# Designing a nanobody against a TerB family protein

The binder covers a largely helical surface of a TerB family tellurite resistance protein from Flavobacteriaceae, where aromatic side chains lie among polar and charged ones. All structures and binding outcomes here come from computation, and none has been measured in the laboratory.

Target sequence: MSEYLKYNISFYQNLGKLFYAIAAADKVVKAEELTKLQELIENDLLTSHIVNAESKADAQNAIINTFVWLDNDNEYNAEACYNSFVSFLDENRALFSNEINSVIMKIAGKISSSFSGQNKSELIMLAKLNLELKKQHAD

Starting nanobody: EVKLVESGGGLVQPGGSLRLSCAASGSDFPFSIMGWYRQTPGKQRDLVADISRGGYAYYGDSVKGRFTISRDNTKNTVYLQMNSLKPEDTAVYYCYGWRFGSSTYWGQGTQVTVSS

Structure prediction before any mutation:
Amino acid sequence: MSEYLKYNISFYQNLGKLFYAIAAADKVVKAEELTKLQELIENDLLTSHIVNAESKADAQNAIINTFVWLDNDNEYNAEACYNSFVSFLDENRALFSNEINSVIMKIAGKISSSFSGQNKSELIMLAKLNLELKKQHAD
Amino acid sequence: EVKLVESGGGLVQPGGSLRLSCAASGSDFPFSIMGWYRQTPGKQRDLVADISRGGYAYYGDSVKGRFTISRDNTKNTVYLQMNSLKPEDTAVYYCYGWRFGSSTYWGQGTQVTVSS
Repeated sequence: MSEYLKYNISFYQNLGKLFYAIAAADKVVKAEELTKLQELIENDLLTSHIVNAESKADAQNAIINTFVWLDNDNEYNAEACYNSFVSFLDENRALFSNEINSVIMKIAGKISSSFSGQNKSELIMLAKLNLELKKQHAD
Repeated sequence: EVKLVESGGGLVQPGGSLRLSCAASGSDFPFSIMGWYRQTPGKQRDLVADISRGGYAYYGDSVKGRFTISRDNTKNTVYLQMNSLKPEDTAVYYCYGWRFGSSTYWGQGTQVTVSS
């Protein structure tokens, strides 16, 4: 039994929070944006060696399901989701290697550019994310 | 302390049905997502189904159309109705609950065995 898969679900759920925060910054999330996220996860995240072959379906589901319920439930806004991700990052920095951080920033940037003209809120959030991810290596 | 307790597992013949329940105790408010994973011997743990507080449900491909997930937010309880059970559904079924703010809670598991 893989107990590590059980703990890694929180990691992917928190990626869903982050990607939702970027997608929903100062706007309504459109159906095209969910489709784009699914493509980015499949092409950029799941093809990387940072997700083992046995966990790919669970990783994709955890990210997408979290994104979808945040969008449908509408209980937590983009800022709350971003702050919740940063709290998880601070508590779990060992999970965030340089390679993982690079993939996260790539996907986050592509999500931002997929929405009608990157707005100021998205650009500020991306800049803040980059700084937060760099902190784990300055320690 | 938040605790998840599963019930309803057991032995059933192929084609039969079971209903799993998972009650959360020690929490004053519902989990954001509740659901079920399962693990068969020698295999990785698979997502079976989960459901948001607002009722949005997701199902794994192997159970779609046969299993139905639901929840009662007033009882902080999630249910899994399993119909048309097959031998490949034999597994330990784990309840889980996820709170906004990164806490994930797991139950101890309940055995489901589908055998003629």

Numbering is sequential along each chain, without an antibody numbering scheme. Mutations always refer to the binder, and each mutant is made from, and compared with, the best design so far.

At the start, the binder's CDR1 rests on target Trp69, CDR2 reaches from target Asn65 to Glu75, and CDR3 meets target Gln13, Lys17 and Tyr76, among others.

1. The mutant with p.Ser52Arg in CDR2 and p.Trp98Ile, p.Phe100Trp and p.Ser102Thr in CDR3 comes out behind in the prediction. Binder Ser52 and Trp98 both lay against target Trp69, while Phe100 fitted among target Lys17, Leu70 and Tyr76. No reliable pose emerges, perhaps because the larger residues at 52 and 100 crowd the interface.

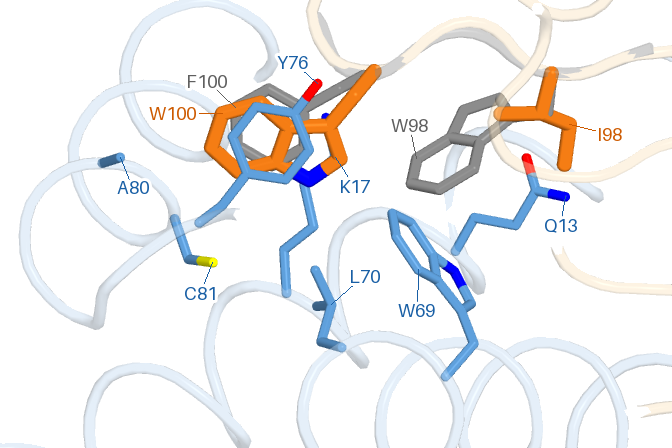
Mutations p.Phe100Trp and p.Trp98Ile are laid onto the earlier pose, with old side chains gray, new ones orange and target residues, including Gln13, Lys17 and Trp69, blue. Dashes in these pictures mark polar contacts in a single prediction; the text goes by what most predictions agree on, which may be fewer bonds.

2. Combining p.Ser32Thr and p.Ile33Phe in CDR1 with p.Tyr96His in CDR3 is computed to be unfavorable. Both CDR1 residues touched target Trp69, whereas binder Tyr96 only grazed target Gln13. The mutant cannot be placed reliably, and added bulk beside the tryptophan is one possible cause.

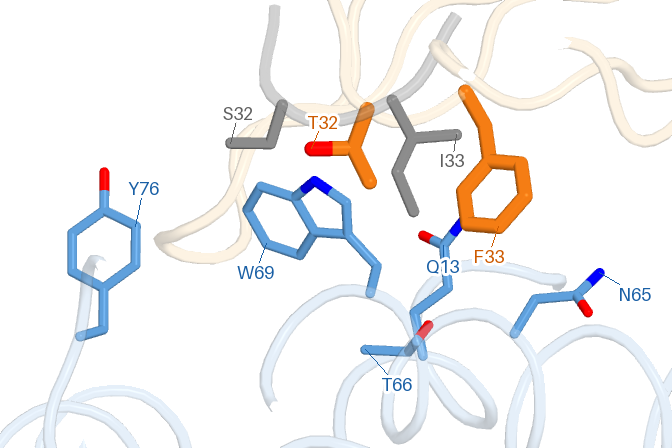
Mutations p.Ile33Phe and p.Ser32Thr are shown with target Asn65, Trp69 and Tyr76.

3. With p.Ile33Phe, p.Trp98Phe and p.Phe100Leu, the nanobody is a poorer predicted binder. Phenylalanine lacks the ring NH with which binder Trp98 could hydrogen-bond to target Gln13, and leucine offers less surface at position 100. The pose is uncertain, so neither explanation can be checked.

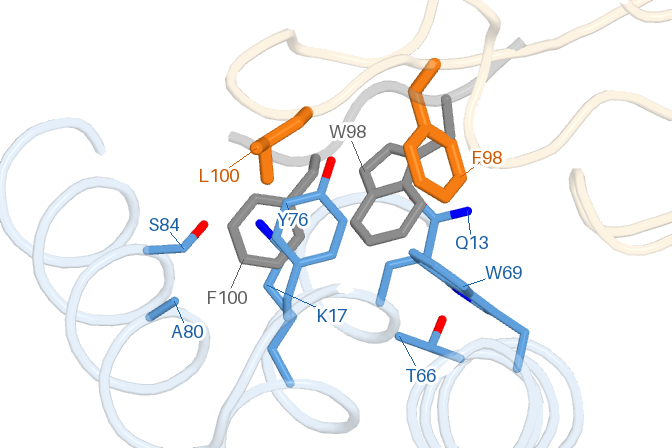
Mutations p.Phe100Leu and p.Trp98Phe are overlaid on the earlier pose near target Gln13, Lys17 and Tyr76.

4. The set p.Gly54Arg, p.Tyr58Trp and p.Trp98Gln is predicted to be helpful and is carried forward. In CDR2, Arg54 keeps the backbone hydrogen bond to target Asp73, adds one to that residue's backbone and packs against it, as suits a positive side chain beside an acidic patch. Binder Trp58 extends the old contact with target Asn65 to Asn61. Binder Gln98 gives up the tryptophan's broad packing but keeps the hydrogen bond to target Gln13, suggesting that a large ring is dispensable there.

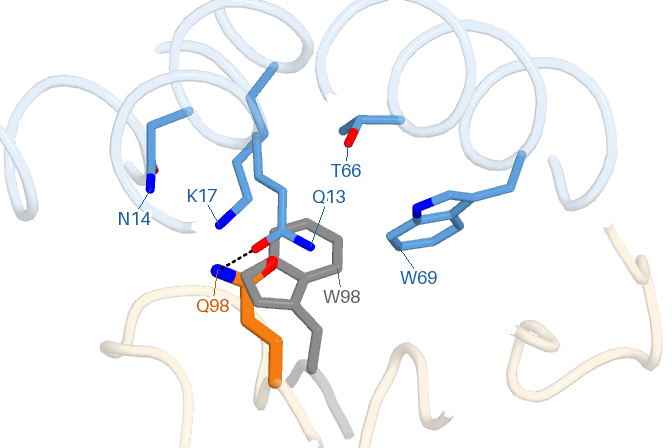
Mutation p.Trp98Gln is shown among target Gln13, Lys17, Thr66 and Trp69.

5. Introducing p.Arg53Ser, p.Phe100Arg and p.Gly101Ser leaves the binder far less likely to bind, by the model. Binder Arg53 formed a salt bridge with target Glu75, and the Gly101 backbone bonded to target Ser84. No dependable pose remains. Serine cannot replace the bridge, and an arginine at 100 may be repelled by target Lys17.

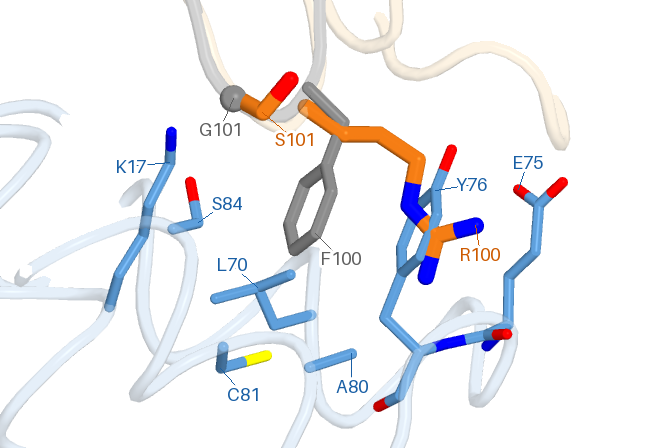
Mutations p.Phe100Arg and p.Gly101Ser are placed on the earlier pose beside target Lys17, Tyr76 and Ser84.

6. The mutant bearing p.Ser32Asp, p.Ile33Met, p.Arg99Ser and p.Phe100Ile comes out far ahead in the prediction and becomes the best design so far. Binder Asp32 adds packing to an existing hydrogen bond with target Tyr76, despite lying near the like charge of target Glu75. Binder Met33 still rests on target Trp69, and Ser99 makes only glancing contacts where arginine had no steady ones.

   Binder Ile100 retains most of the phenylalanine's packing and gains backbone hydrogen bonds to target Lys17 and Ser84, although Gly101 loses its bond to the latter. A smaller side chain may let the loop settle closer, but the four mutations share the credit.

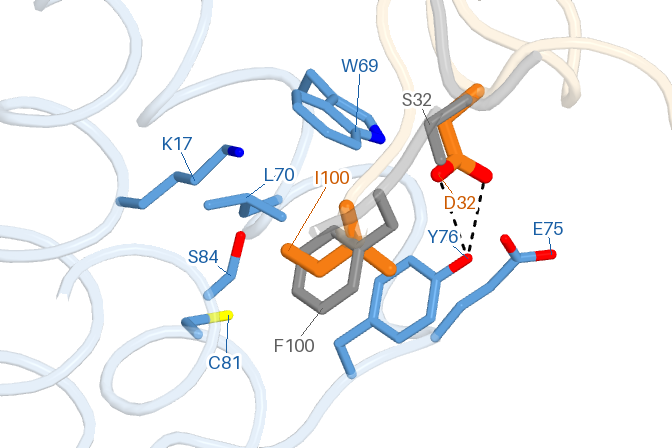
Mutations p.Phe100Ile and p.Ser32Asp are shown with target Lys17, Trp69, Tyr76 and Ser84.

7. Together, p.Asp32Met, p.Asp50Ala and p.Gln98Val are predicted to be very harmful. The original side chains hydrogen-bonded to target Tyr76, Asn65 and Gln13, respectively. Their nonpolar replacements are poorly suited to those partners, which may explain why the model finds no convincing pose.

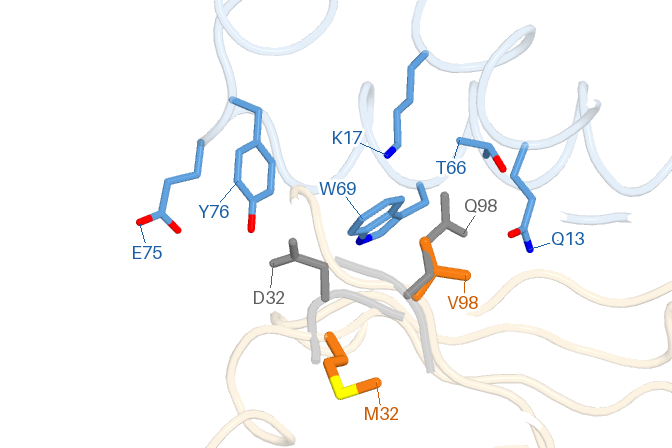
Mutations p.Gln98Val and p.Asp32Met appear near target Gln13, Trp69 and Tyr76.

8. The combination p.Asp32Ser, p.Arg54Gly and p.Ile100Leu is computed to be strongly unfavorable. Binder Ser32 still bonds to target Tyr76 but no longer packs on it, and Gly54 scarcely reaches target Asp73. Binder Leu100 preserves the isoleucine's contacts and adds target Ala80. The visible losses thus point to positions 32 and 54, without clearing the leucine.

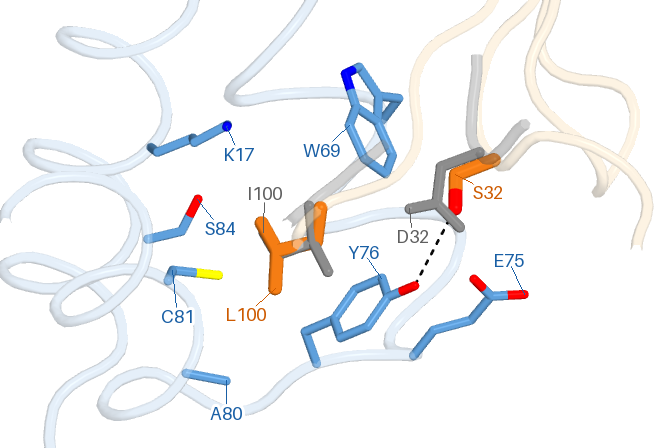
Mutations p.Ile100Leu and p.Asp32Ser are drawn with target Lys17, Tyr76 and Ala80.

9. Applying p.Met33Phe, p.Arg53His, p.Arg54Gln and p.Trp58Tyr gives a much poorer predicted binder. Its placement is uncertain. Both arginines facing target Asp73 and Glu75 become largely neutral, probably weakening the attraction to that patch. The ring facing target Asn61 and Asn65 also shrinks, and phenylalanine again takes the position beside target Trp69.

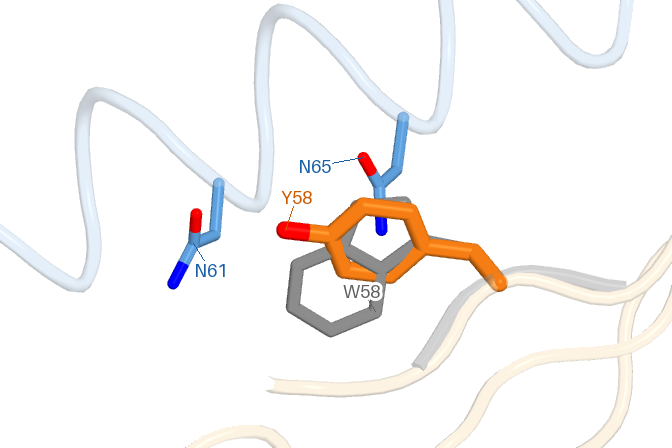
Mutation p.Trp58Tyr is superimposed on the earlier pose next to target Asn61 and Asn65.

10. With p.Tyr56Thr, p.Trp58Phe and p.Tyr96His, the design is more likely to bind, by the model, and all three are kept. In CDR2, Tyr56 merely packed on target Asn72, whereas the short, polar Thr56 hydrogen-bonds to both Asn72 and Asp73. Binder Phe58 leaves target Asn61, keeps Asn65 and reaches the hydrophobic Val68 and Trp69. Binder His96 still only brushes target Gln13, so the CDR2 pair is the likelier source of the gain. That gain comes even though binder Asp50 loses its bond to target Asn65 and Arg54 loses one to target Asp73.

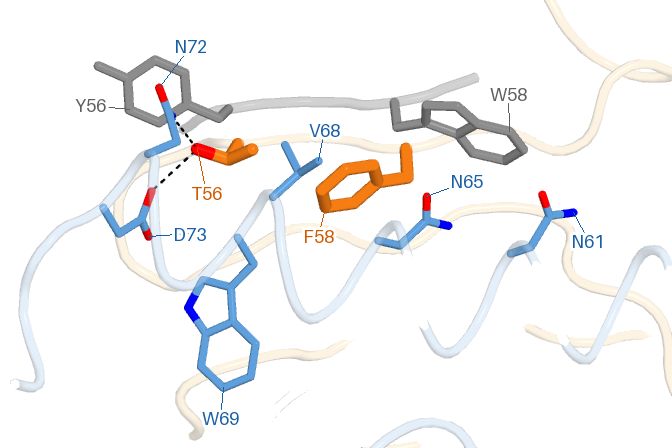
Mutations p.Trp58Phe and p.Tyr56Thr are shown along target Asn65, Val68, Trp69, Asn72 and Asp73.

11. The mutant carrying p.Asp32Gln, p.Arg54His, p.Ile100Tyr and p.Gly101His falls far behind in the prediction. It has no trustworthy pose. Two rings replace smaller residues near target Ser84 and could disrupt the backbone bonds at binder position 100, while the contacts with target Tyr76 and Asp73 are also put at risk.

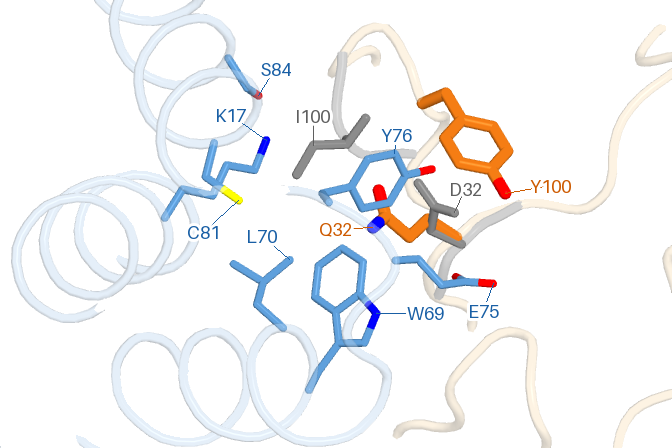
Mutations p.Ile100Tyr and p.Asp32Gln are laid onto the earlier pose near target Lys17, Tyr76 and Ser84.

12. Making p.Asp32Glu, p.Thr56Phe and p.Phe58Ile together is predicted to do considerable harm. Binder Glu32 reproduces the aspartate's contacts. However, Phe56 trades the hydrogen bonds to target Asn72 and Asp73 for packing on Val68 and Asn72, and binder Ile58 touches only target Asn65. These losses appear to outweigh a new salt bridge from binder Arg54 to target Glu75.

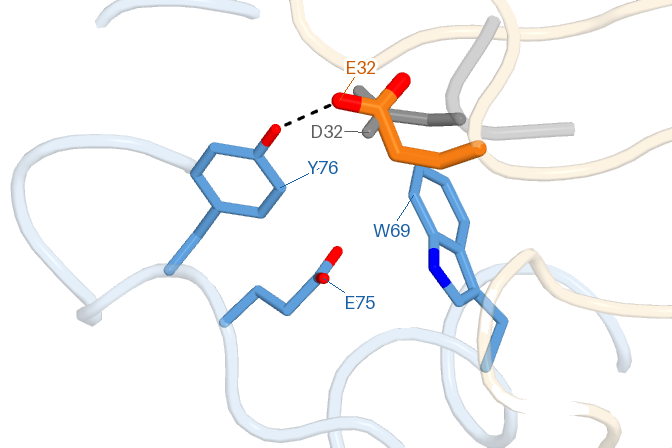
Mutation p.Asp32Glu is shown with target Trp69, Glu75 and Tyr76.

13. The set p.Arg54Asp, p.Thr56Tyr and p.Gln98Tyr is computed to be highly unfavorable. The model cannot settle on a pose. Aspartate would face the like charges of target Asp73 and Glu75, and the tyrosines replace smaller hydrogen-bonding partners of target Asn72, Asp73 and Gln13.

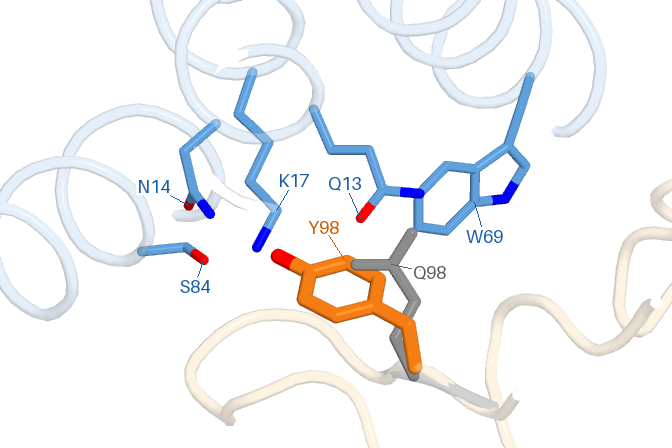
Mutation p.Gln98Tyr is overlaid on the earlier pose among target Gln13, Lys17 and Trp69.

14. A much poorer predicted binder results from p.Ser52His, p.Thr56Lys and p.Ile100Leu. Binder Ser52 and Thr56 both hydrogen-bonded to target Asp73, and no secure pose survives their replacement. Leucine made the contacts at position 100 in mutant 8, so crowding in CDR2 seems the likelier cause.

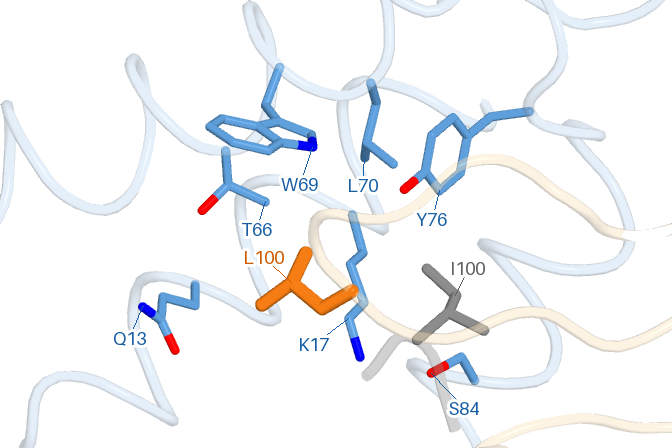
Mutation p.Ile100Leu is drawn with target Lys17, Tyr76 and Ser84.

15. With p.Arg53Gln, p.Phe58Tyr and p.Ile100Gly, the nanobody is much less likely to bind, by the model. Its position is unresolved. Glutamine cannot form the salt bridge to target Glu75, tyrosine adds a hydroxyl near target Val68 and Trp69, and glycine has no side chain to pack against target Lys17 and Tyr76.

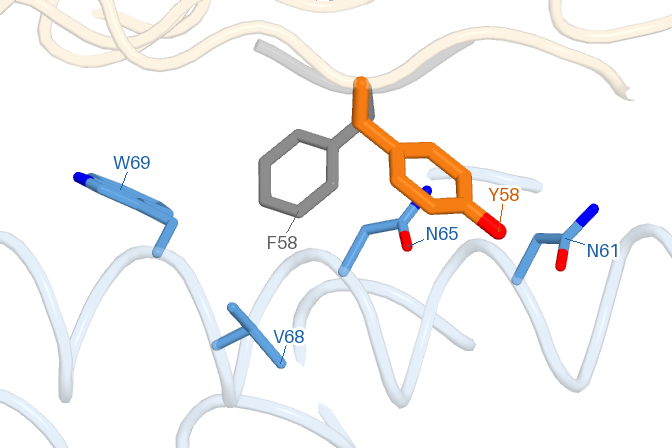
Mutation p.Phe58Tyr is placed on the earlier pose beside target Asn65, Val68 and Trp69.

16. Combining p.Ser52Asn, p.Thr56Ser and p.Ile100Tyr puts the mutant far behind in the prediction. No clear pose is found. The CDR2 residues facing target Asp73 stay polar, which casts suspicion on the tyrosine near target Lys17, as in mutant 11, although small changes in hydrogen-bond geometry could also matter.

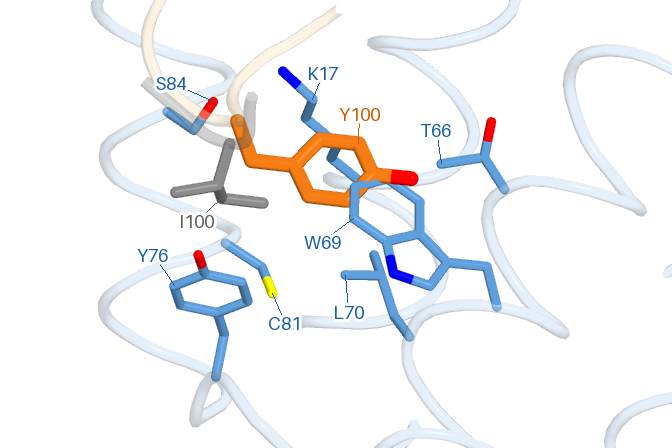
Mutation p.Ile100Tyr is superimposed on the earlier pose near target Lys17, Tyr76 and Ser84.

17. The mutations p.Asp32Met, p.Arg54Lys, p.Phe58Gln and p.Gly101Asn are jointly predicted to be very harmful. The pose is too uncertain to single out a cause. Lysine keeps the positive charge near target Asp73, but methionine is a poor hydrogen-bond partner for target Tyr76, glutamine removes the ring on target Trp69, and asparagine adds bulk near target Ser84.

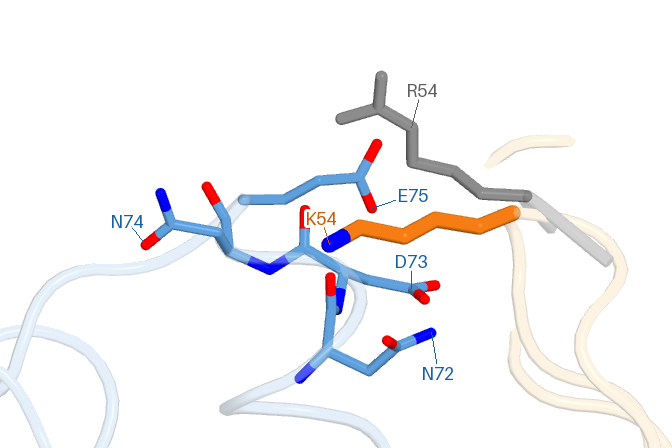
Mutation p.Arg54Lys is laid onto the earlier pose near target Asn72, Asp73 and Glu75.

The best design overall is mutant 10, which also inherits mutations from mutants 4 and 6. It is a far better predicted binder than the starting nanobody, and its interface is modelled with confidence.

Final sequence: EVKLVESGGGLVQPGGSLRLSCAASGSDFPFDMMGWYRQTPGKQRDLVADISRRGTAFYGDSVKGRFTISRDNTKNTVYLQMNSLKPEDTAVYYCHGQSIGSSTYWGQGTQVTVSS

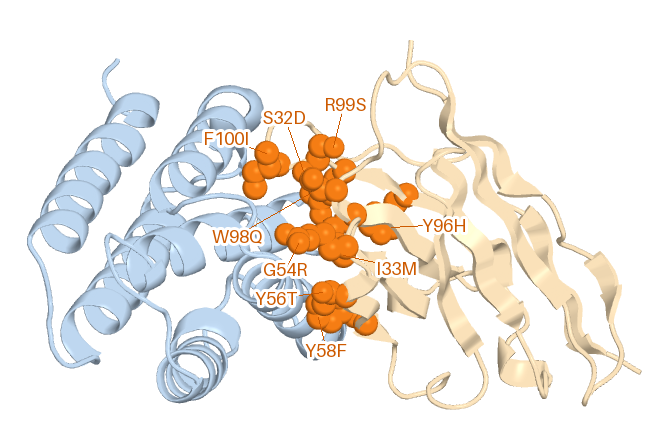
The final complex is shown with the target pale blue, the binder pale orange and side chains that differ from the start as orange spheres.

The predictions favor a binder that surrounds target Trp69, using Asp32, Met33, a small Ser52 and a nonpolar ring at 58, with Asp32 also bonding to target Tyr76. For the target's Asn72, Asp73 and Glu75, they favor arginines at binder positions 53 and 54 and short hydroxyl side chains, Ser52 and Thr56. In CDR3, they favor Gln98 bonding to target Gln13, and a compact hydrophobic Ile100 whose backbone can reach target Lys17 and Ser84.

They argue against removing the CDR2 arginines, enlarging positions 52, 56 or 101, and placing phenylalanine at 33 or tyrosine, arginine or glycine at 100. Because every mutant changes several residues, these preferences are inferred from combinations.